The surface covered by this minibinder was a patch of loops and helices on an RNase H type-1 domain-containing protein, where exposed aromatic side chains lay among polar and charged ones. All structures and binding outcomes described here came from computation, not experiment.

Target sequence: MKYKIHWLYKTKRGLQTELTTDYMNIEDVLQFAEDFEKTGRVKELSFYDEMDAEWSLKEMKKLSKQVEEDPQEIQVYFDGGYDVQTKEAGVGICVYYKKGNTNYRIRRNAYIEGIYDNNEAEYAALLYGMNTLEELGIKYEVVTLRGDSQVVLQQLAGEWPCYDEHLNHYLDQIEQKAKQMKLKLVCEPISRKQNKEAHQLAAQALEGTTIDSHKEITE

Starting binder: MKKRYKVIVFDGSNEILSAEVESDDDSFEIEVDYDVTLDVTFNDDGSVTVKDSSGTEVTVPDPRRRAKNPNVYLVPLKLSPSRSLDVVITIL

Folding the sequences together gives this model.
């Protein structure tokens, strides 16, 4: 969510005019508000979000503390690997998010029995990503979903139909979790080359290597 | 008048065909692979039937459920125990 400032500017002689900033993230907005107040030229500051709701400085400071505690800019990479000989799947996910000024990465995989084809493995991987977001308490956010299965992503976006009741069970669960968490899902098909980390995690699961890490990262 | 279709075929995550097809009928044939040819038929009830050259046949209903665009069909074909295709057909 971005915010702008309406600054009721006053001169030393008492003339007044309103200045308006661009929309910016909450951290930058508060930095500008602090700088404006240091001028001694503030008659009033008001803050507006992208929905045109008005916020006070006190409310913005409170909201900033909540935003620092909540994950933002959430990206999920997913891949499902299927072994046709064993009829088993490995699923891998990589979640990137920002909390305050710190970047984090989650890497998880799982081995799943009773999977019947590659498409089901891809759906299972995506659901595993949604479950991971739920465990983190992710709510009221935009989530970018990235995978190399255009079929799965287009079906989730509602652009392509799915009539397989087994696969629809996965789609229904993913949609229900997104609705419960109040998430906006943005589906981005990517190349396999761009999905290497999730692919490797899925392959490691099939080889019997379990990964579950949650680390602060440096971009 | 010729009707126009877009056909995209996926083998797992791999797009192996993307083509536009014109036909005077409610049917057309398209070669996907060396030994895989698909016969596509649009039925009167809004369903579509796809047959491959090996005799596998799948019919999917009108795409109104789970799709914003009623002109897109997705037809899963299991060619063998180890190979399945997803055939995406768009009426243009």
């Amino acid at each position: 969510m971005k915010y702008k400032i309406h600054w009721l500017y006053k001169t030393k002689r008492g003339l007044q005019t309103e200045l308006t900033t661009d929309y910016m993230n909450i951290e930058d907005v508060l930095q500008f508000a602090e700088d404006f107040e240091k001028t001694g030229r503030v008659k009033e500051l008001s803050f507006y979000d992208e929905m045109d709701a008005e916020w006070s400085l006190k409310e913005m400071k409170k909201l900033s503390k909540q935003v620092e505690e909540d994950p933002q800019e959430i990206q999920v990479y997913f891949d499902g690997g299927y072994d046709v000989q064993t009829k088993e799947a490995g699923v891998g996910i990589c979640v990137y998010y920002k909390k305050g000024n710190t970047n984090y990465r989650i890497r998880r995989n799982a081995y799943i029995e009773g999977i019947y084809d590659n498409n089901e493995a891809e759906y299972a991987a995506l659901l595993y990503g949604m479950n991971t977001l739920e465990e983190l308490g992710i709510k009221y956010e935009v989530v970018t979903l990235r995978g190399d299965s255009q079929v799965v992503l287009q079906q989730l976006a509602g652009e392509w139909p799915c009539y397989d009741e087994h696969l629809n069970h996965y789609l229904d669960q993913i949609e229900q979790k997104a609705k419960q968490m109040k998430l906006k899902l943005v589906c981005e098909p990517i190349s396999r080359k761009q999905n290497k980390e999730a692919h490797q995690l899925a392959a490691q699961a099939l080889e019997g290597t379990t990964i579950d890490s949650h680390k602060e990262i440096t971009e | 008048m010729k009707k126009r279709y877009k056909v995209i075929v996926f083998d797992g995550s791999n797009e192996i065909l993307s083509a536009e097809v014109e036909s005077d009928d409610d049917s057309f044939e398209i070669e996907v692979d060396y030994d895989v040819t698909l016969d596509v038929t649009f039925n009167d009830d809004g369903s579509v039937t796809v047959k491959d050259s090996s005799g596998t046949e799948v019919t999917v209903p009108d795409p109104r459920r789970r799709a914003k665009n009623p002109n897109v069909y997705l037809v899963p074909l299991k060619l063998s125990p180890s190979r399945s295709l997803d055939v995406v057909i768009t009426i243009l």

The starting binder laid its strands against the target's Q150, V151, W160 and P161, while a long binder loop ran along target residues A157 to Y163. Each variant was built on the best design so far and compared with it. All changes were in the binder.

## Variant 1: N14Q/E15Q/L74A

The binder's N14 and E15 only grazed target R192 and Q150, respectively, while L74 rested against target W160 and P161. Together the changes were predicted to destabilize the complex, and they were dropped. Neither glutamine held a contact, and A74 reached P161 but not W160. Lost cover on the tryptophan may have mattered, though no change was tested alone.

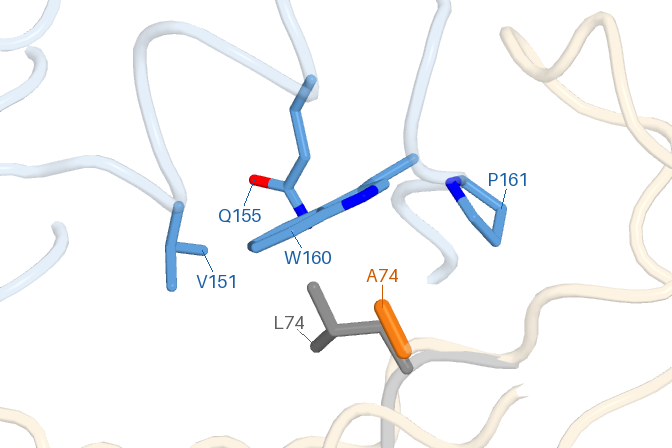
L74A near target V151, Q155, W160 and P161, with the old side chain gray, the new one orange and target residues blue. Throughout, dashed lines are the polar contacts of just the one model drawn; the text goes by what most predictions agree on, which may be fewer bonds.

## Variant 2: F10G

F10, in the binder's first strand, lay against target Q150, V151 and W160. The modelled interface deteriorated sharply with glycine, so F10 stayed. G10 made no lasting contact, and binder S13, K68 and L74 lost contacts with target D148, E159 and W160, respectively. The phenyl ring probably filled a hydrophobic space and helped seat the rest of the binder.

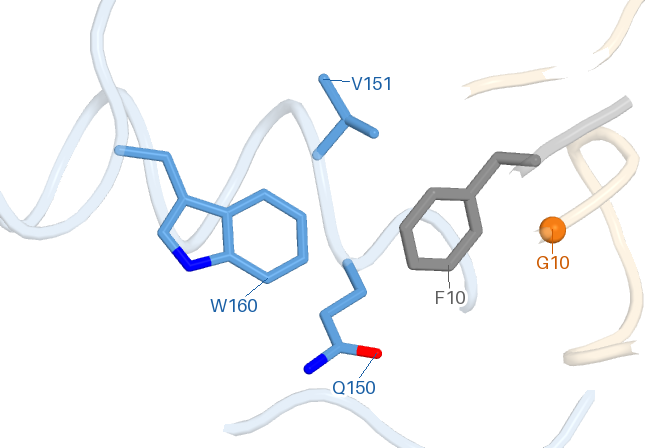
F10G beside target Q150, V151 and W160.

## Variant 3: R64P

In the binder's long loop, R64 only brushed target Y163. With proline there the modelled interaction got stronger, and this became the best design so far. P64 nestled against target P161 and Y163. Its compact ring likely suited those cyclic side chains better than a flexible, charged arginine, and may also have stiffened the loop.

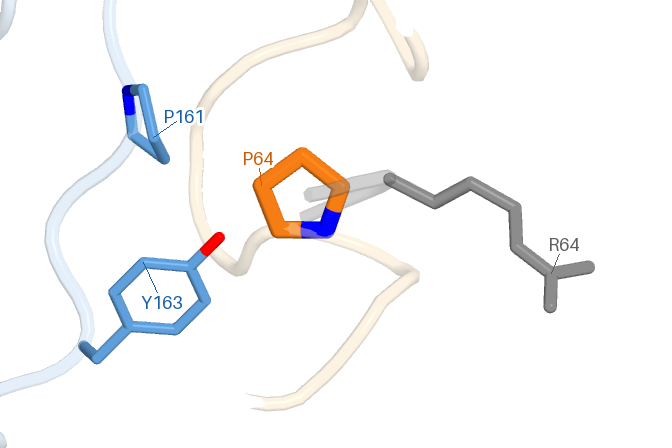
R64P with target P161 and Y163.

## Variant 4: V60I

Binder V60, in the strand leading into that loop, touched target Y163. Isoleucine left the modelled interface about the same and was not kept. I60 still met Y163, while binder P61 lost its packing there, so the extra methyl group apparently brought no net gain.

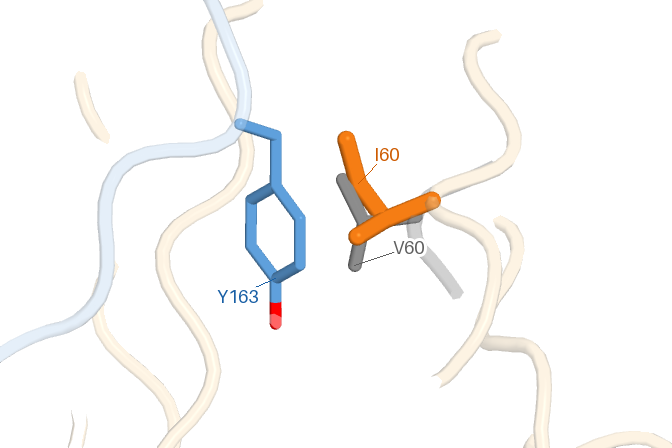
V60I next to target Y163.

## Variant 5: R65P

The binder's R65 formed a salt bridge with target E165, leaned on N168 and shared a backbone hydrogen bond with C162. Proline was predicted to stabilize the complex and was carried forward. The contacts did not explain this: P65 had no steady partner, and binder L74 and D86 lost their packing against target W160 and V151. A second consecutive proline may have favored a useful loop shape.

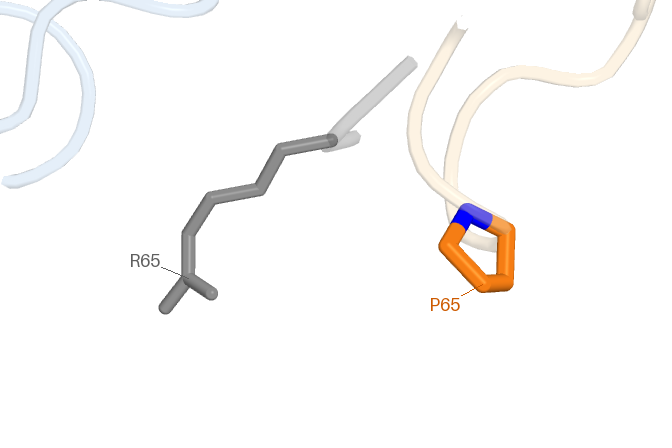
R65P, with the old binder laid onto the new pose and no target residue close enough to be drawn.

## Variant 6: N14E/V72M/D86Q

Binder N14 skimmed target R192, V72 sat on W160 and P161, and D86 hydrogen-bonded to N119. The modelled interaction got much weaker, and the set was discarded. E14 found no partner, M72 kept the valine's contacts, and Q86 touched V151 instead of bonding to N119. Binder S13 also lost a hydrogen bond to target E122. The missing polar bonds were a plausible cause, but the changes could not be separated.

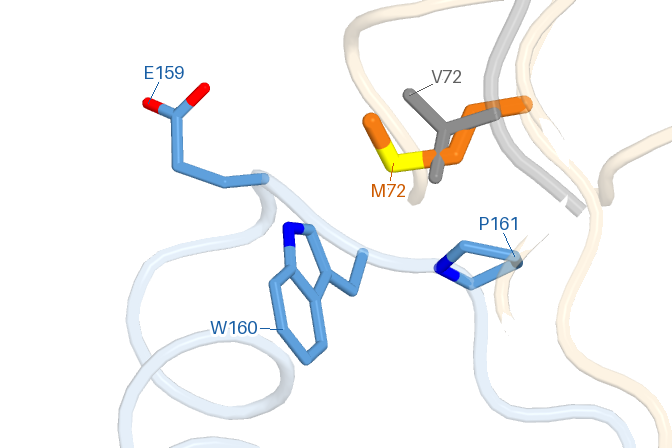
V72M near target E159, W160 and P161.

## Variant 7: P64K

Binder P64 was tucked against target P161 and Y163. On replacing it with lysine, the modelled interface deteriorated, so proline remained. K64 made no steady contact. Like the original arginine, a long cationic chain seemed a poor match for a spot that suited a small, rigid ring.

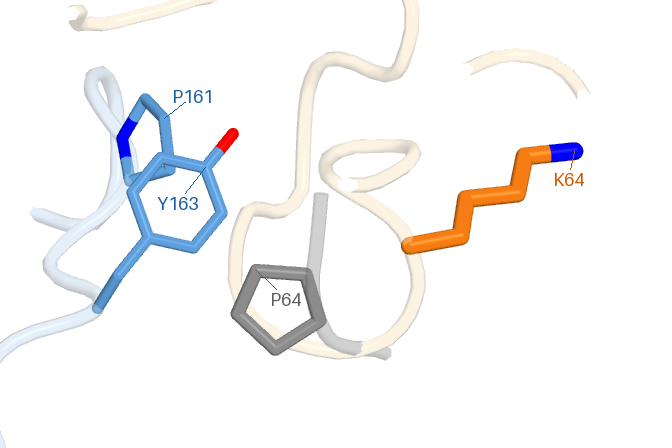
P64K with target P161 and Y163.

## Variant 8: V60F

This change put an aromatic ring where binder V60 met target Y163. It was predicted to destabilize the complex and was not adopted. F60 still touched Y163 and binder L74 regained target W160, but the hydrogen bond from binder S13 to target E122 disappeared. Since isoleucine had been tolerated, the larger ring may have nudged the binder out of position.

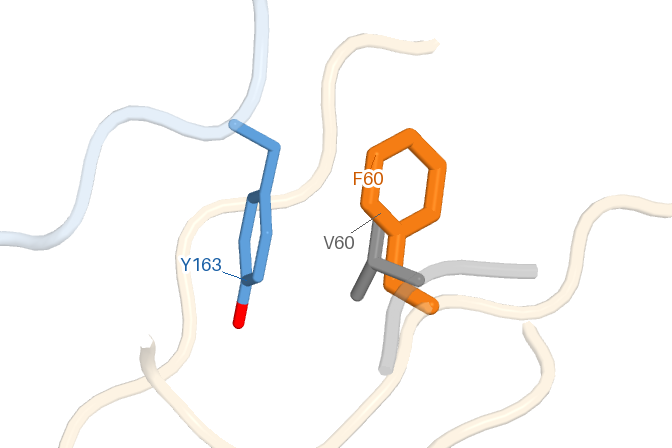
V60F against target Y163.

## Variant 9: N14D

N14, in the binder's second strand, made only glancing contact with target R192. Aspartate made no appreciable difference to the modelled interaction, and N14 stayed for this round. D14 did form a salt bridge with R192. At the edge of an interface, such a pair may gain little over each charge's interaction with water.

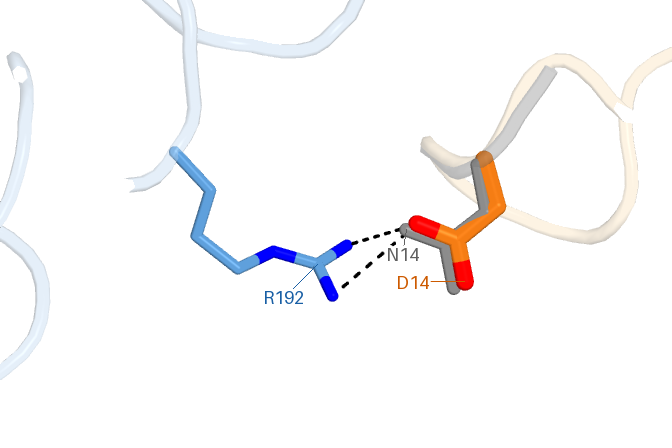
N14D facing target R192.

## Variant 10: N14D/S18E/P61D

Binder N14 lay just within reach of target R192, S18 had no steady contact, and P61 both touched Y163 and hydrogen-bonded to it through the backbone. The modelled interface improved, and all three changes were kept.

D14 paired with R192, E18 had no steady partner, and D61 retained only the backbone bond. Binder P65 gained a backbone hydrogen bond with target C162 and contact with Y163, and binder A67 reached W160, although P64 let go of Y163. Since N14D alone had been neutral, the gain probably needed at least one of the other changes, perhaps through a reseating of the loop.

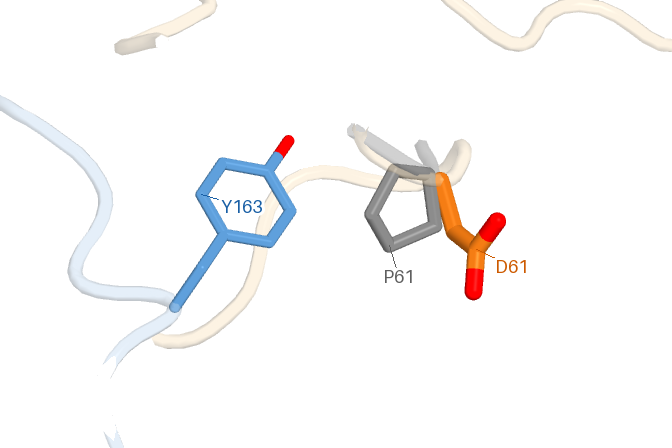
P61D beside target Y163.

## Variant 11: I8L

I8, in the binder's first strand, rested on target W160. The modelled interaction was essentially unchanged with leucine, so I8 was retained. L8 made the same contact, suggesting that the tryptophan accepted either branching pattern in a hydrophobic side chain of this size.

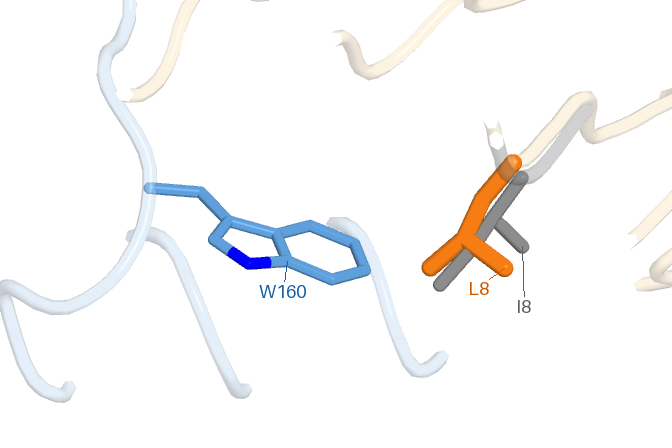
I8L against target W160.

## Variant 12: D61P/P64A/Y73F

Binder D61 had its backbone bond to target Y163, P64 lay on P161, and Y73 grazed both. This combination was predicted to destabilize the complex and was set aside. P61 touched Y163 without the hydrogen bond, A64 had no steady contact, and F73 remained marginal. Binder P65 also lost its bond to target C162. A shift in the loop was a likely cause, though no single change could be blamed.

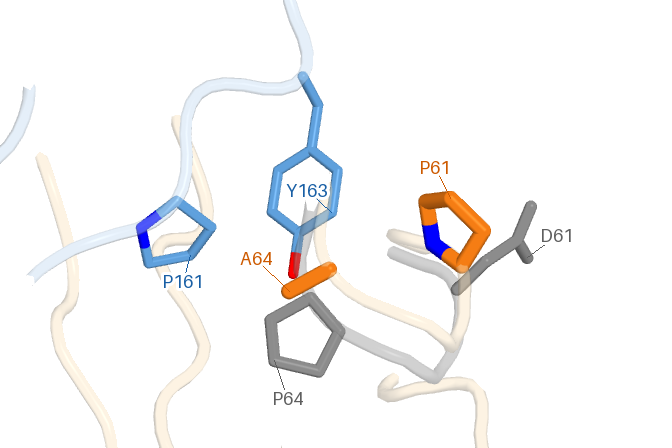
D61P and P64A with target P161 and Y163.

## Variant 13: S13N

S13, in a short binder loop, made light contact with target E122, D148, S149 and R192. With asparagine the modelled interaction got stronger, giving a new best design so far. N13 hydrogen-bonded to target N118, E122 and D148 and fitted against D148 and S149. Its amide, which reaches farther than a serine hydroxyl and can both donate and accept hydrogen bonds, probably matched this acidic, polar cluster better.

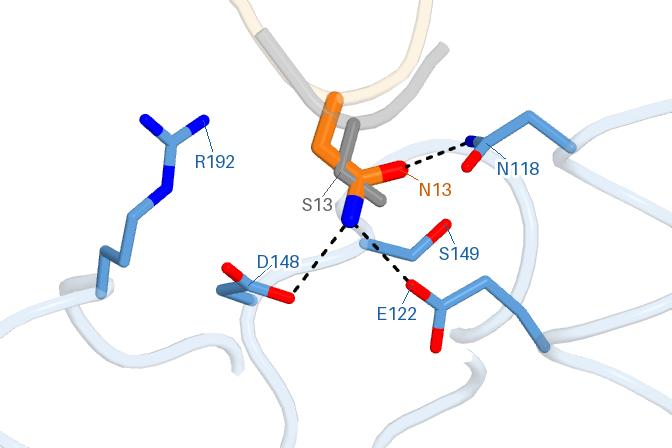
S13N among target N118, E122, D148, S149 and R192.

## Variant 14: Y73F

Binder Y73 sat at the fringe of target P161 and Y163. Removing its hydroxyl had little effect on the modelled interface, and the change was not kept. F73 was just as peripheral. That suggested the changes at 61 and 64 were the likelier source of the loss in variant 12.

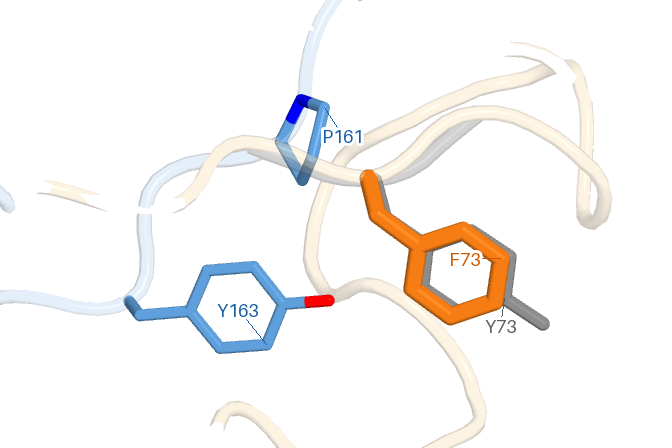
Y73F near target P161 and Y163.

## Variant 15: A67F

In the long binder loop, A67 touched target W160 and P161. Phenylalanine was predicted neither to stabilize nor to destabilize the complex appreciably, so alanine stayed. F67 additionally reached target G158, C162 and L171, and binder P63 and V72 gained contacts with P161 and W160, respectively. However, binder P64 lost P161, and P65 lost C162 and Y163. The ring seemingly traded one set of loop contacts for another.

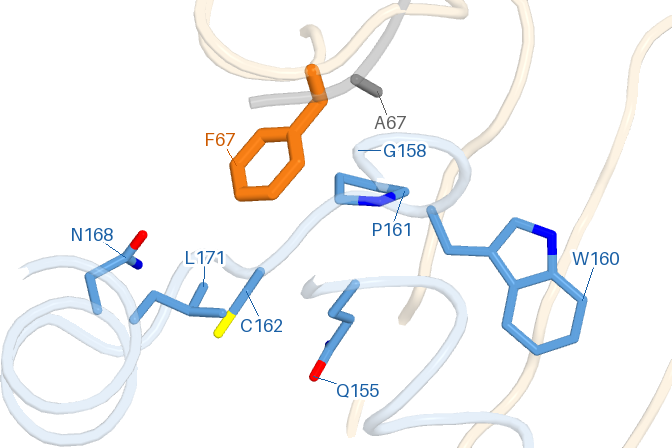
A67F among target Q155, G158, W160, P161, C162, N168 and L171.

## Variant 16: K68R

Binder K68 hydrogen-bonded to the backbone of target A157 and G158, lay against G158 and formed a salt bridge with E159. The modelled interaction held steady with arginine, and lysine was left in place. R68 reproduced all these contacts, so either long, positive side chain appeared to serve.

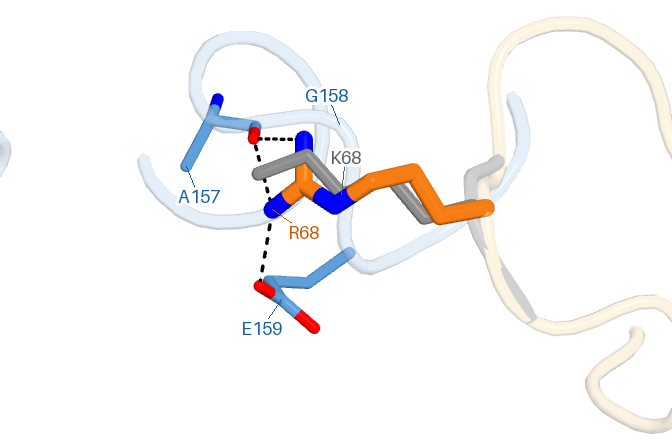
K68R with target A157, G158 and E159.

## What the predictions favored

The best design overall was variant 13, carrying S13N/N14D/S18E/P61D/R64P/R65P. Its modelled interface was greatly improved over the start and was predicted with confidence.

Final binder: MKKRYKVIVFDGNDEILEAEVESDDDSFEIEVDYDVTLDVTFNDDGSVTVKDSSGTEVTVDDPPPRAKNPNVYLVPLKLSPSRSLDVVITIL

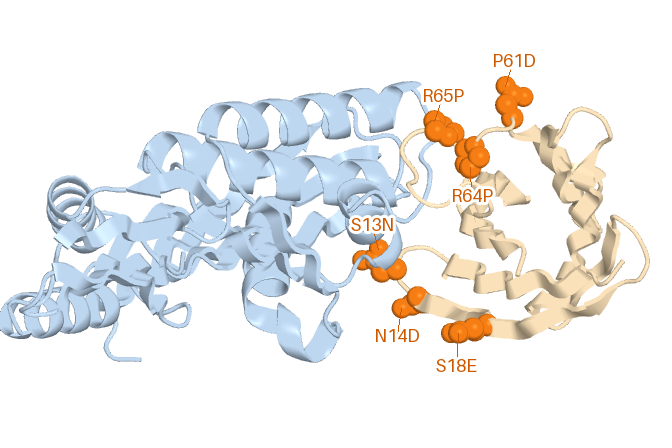
The whole final complex, with the target pale blue, the binder pale orange and side chains that differ from the start as orange spheres.

The predictions favored hydrophobic cover over target V151, W160 and P161. Binder F10 was central to it, accompanied by I8, A67, V72, L74 and V88. Near target P161 to Y163, they favored prolines at binder 64 and 65, a medium aliphatic residue at 60, and a loop shape that preserved the backbone bonds of D61 and P65.

Around that core, the preferred design matched polar partners: an amide at binder 13 for target N118, E122 and D148, and a positive side chain at 68 for E159. Binder D86 bonded to target N119, while R66, never varied, paired with D172 and E175. The bridge from binder D14 to target R192 brought no predicted gain alone.

The models argued against stripping the side chain from binder 10, placing long cationic residues at 64 or putting phenylalanine at 60. Shortening L74 and replacing D86 were also suspect, though each was tried only alongside other changes. Extra contacts, as with F67, were not enough when they came at the expense of the loop's existing fit.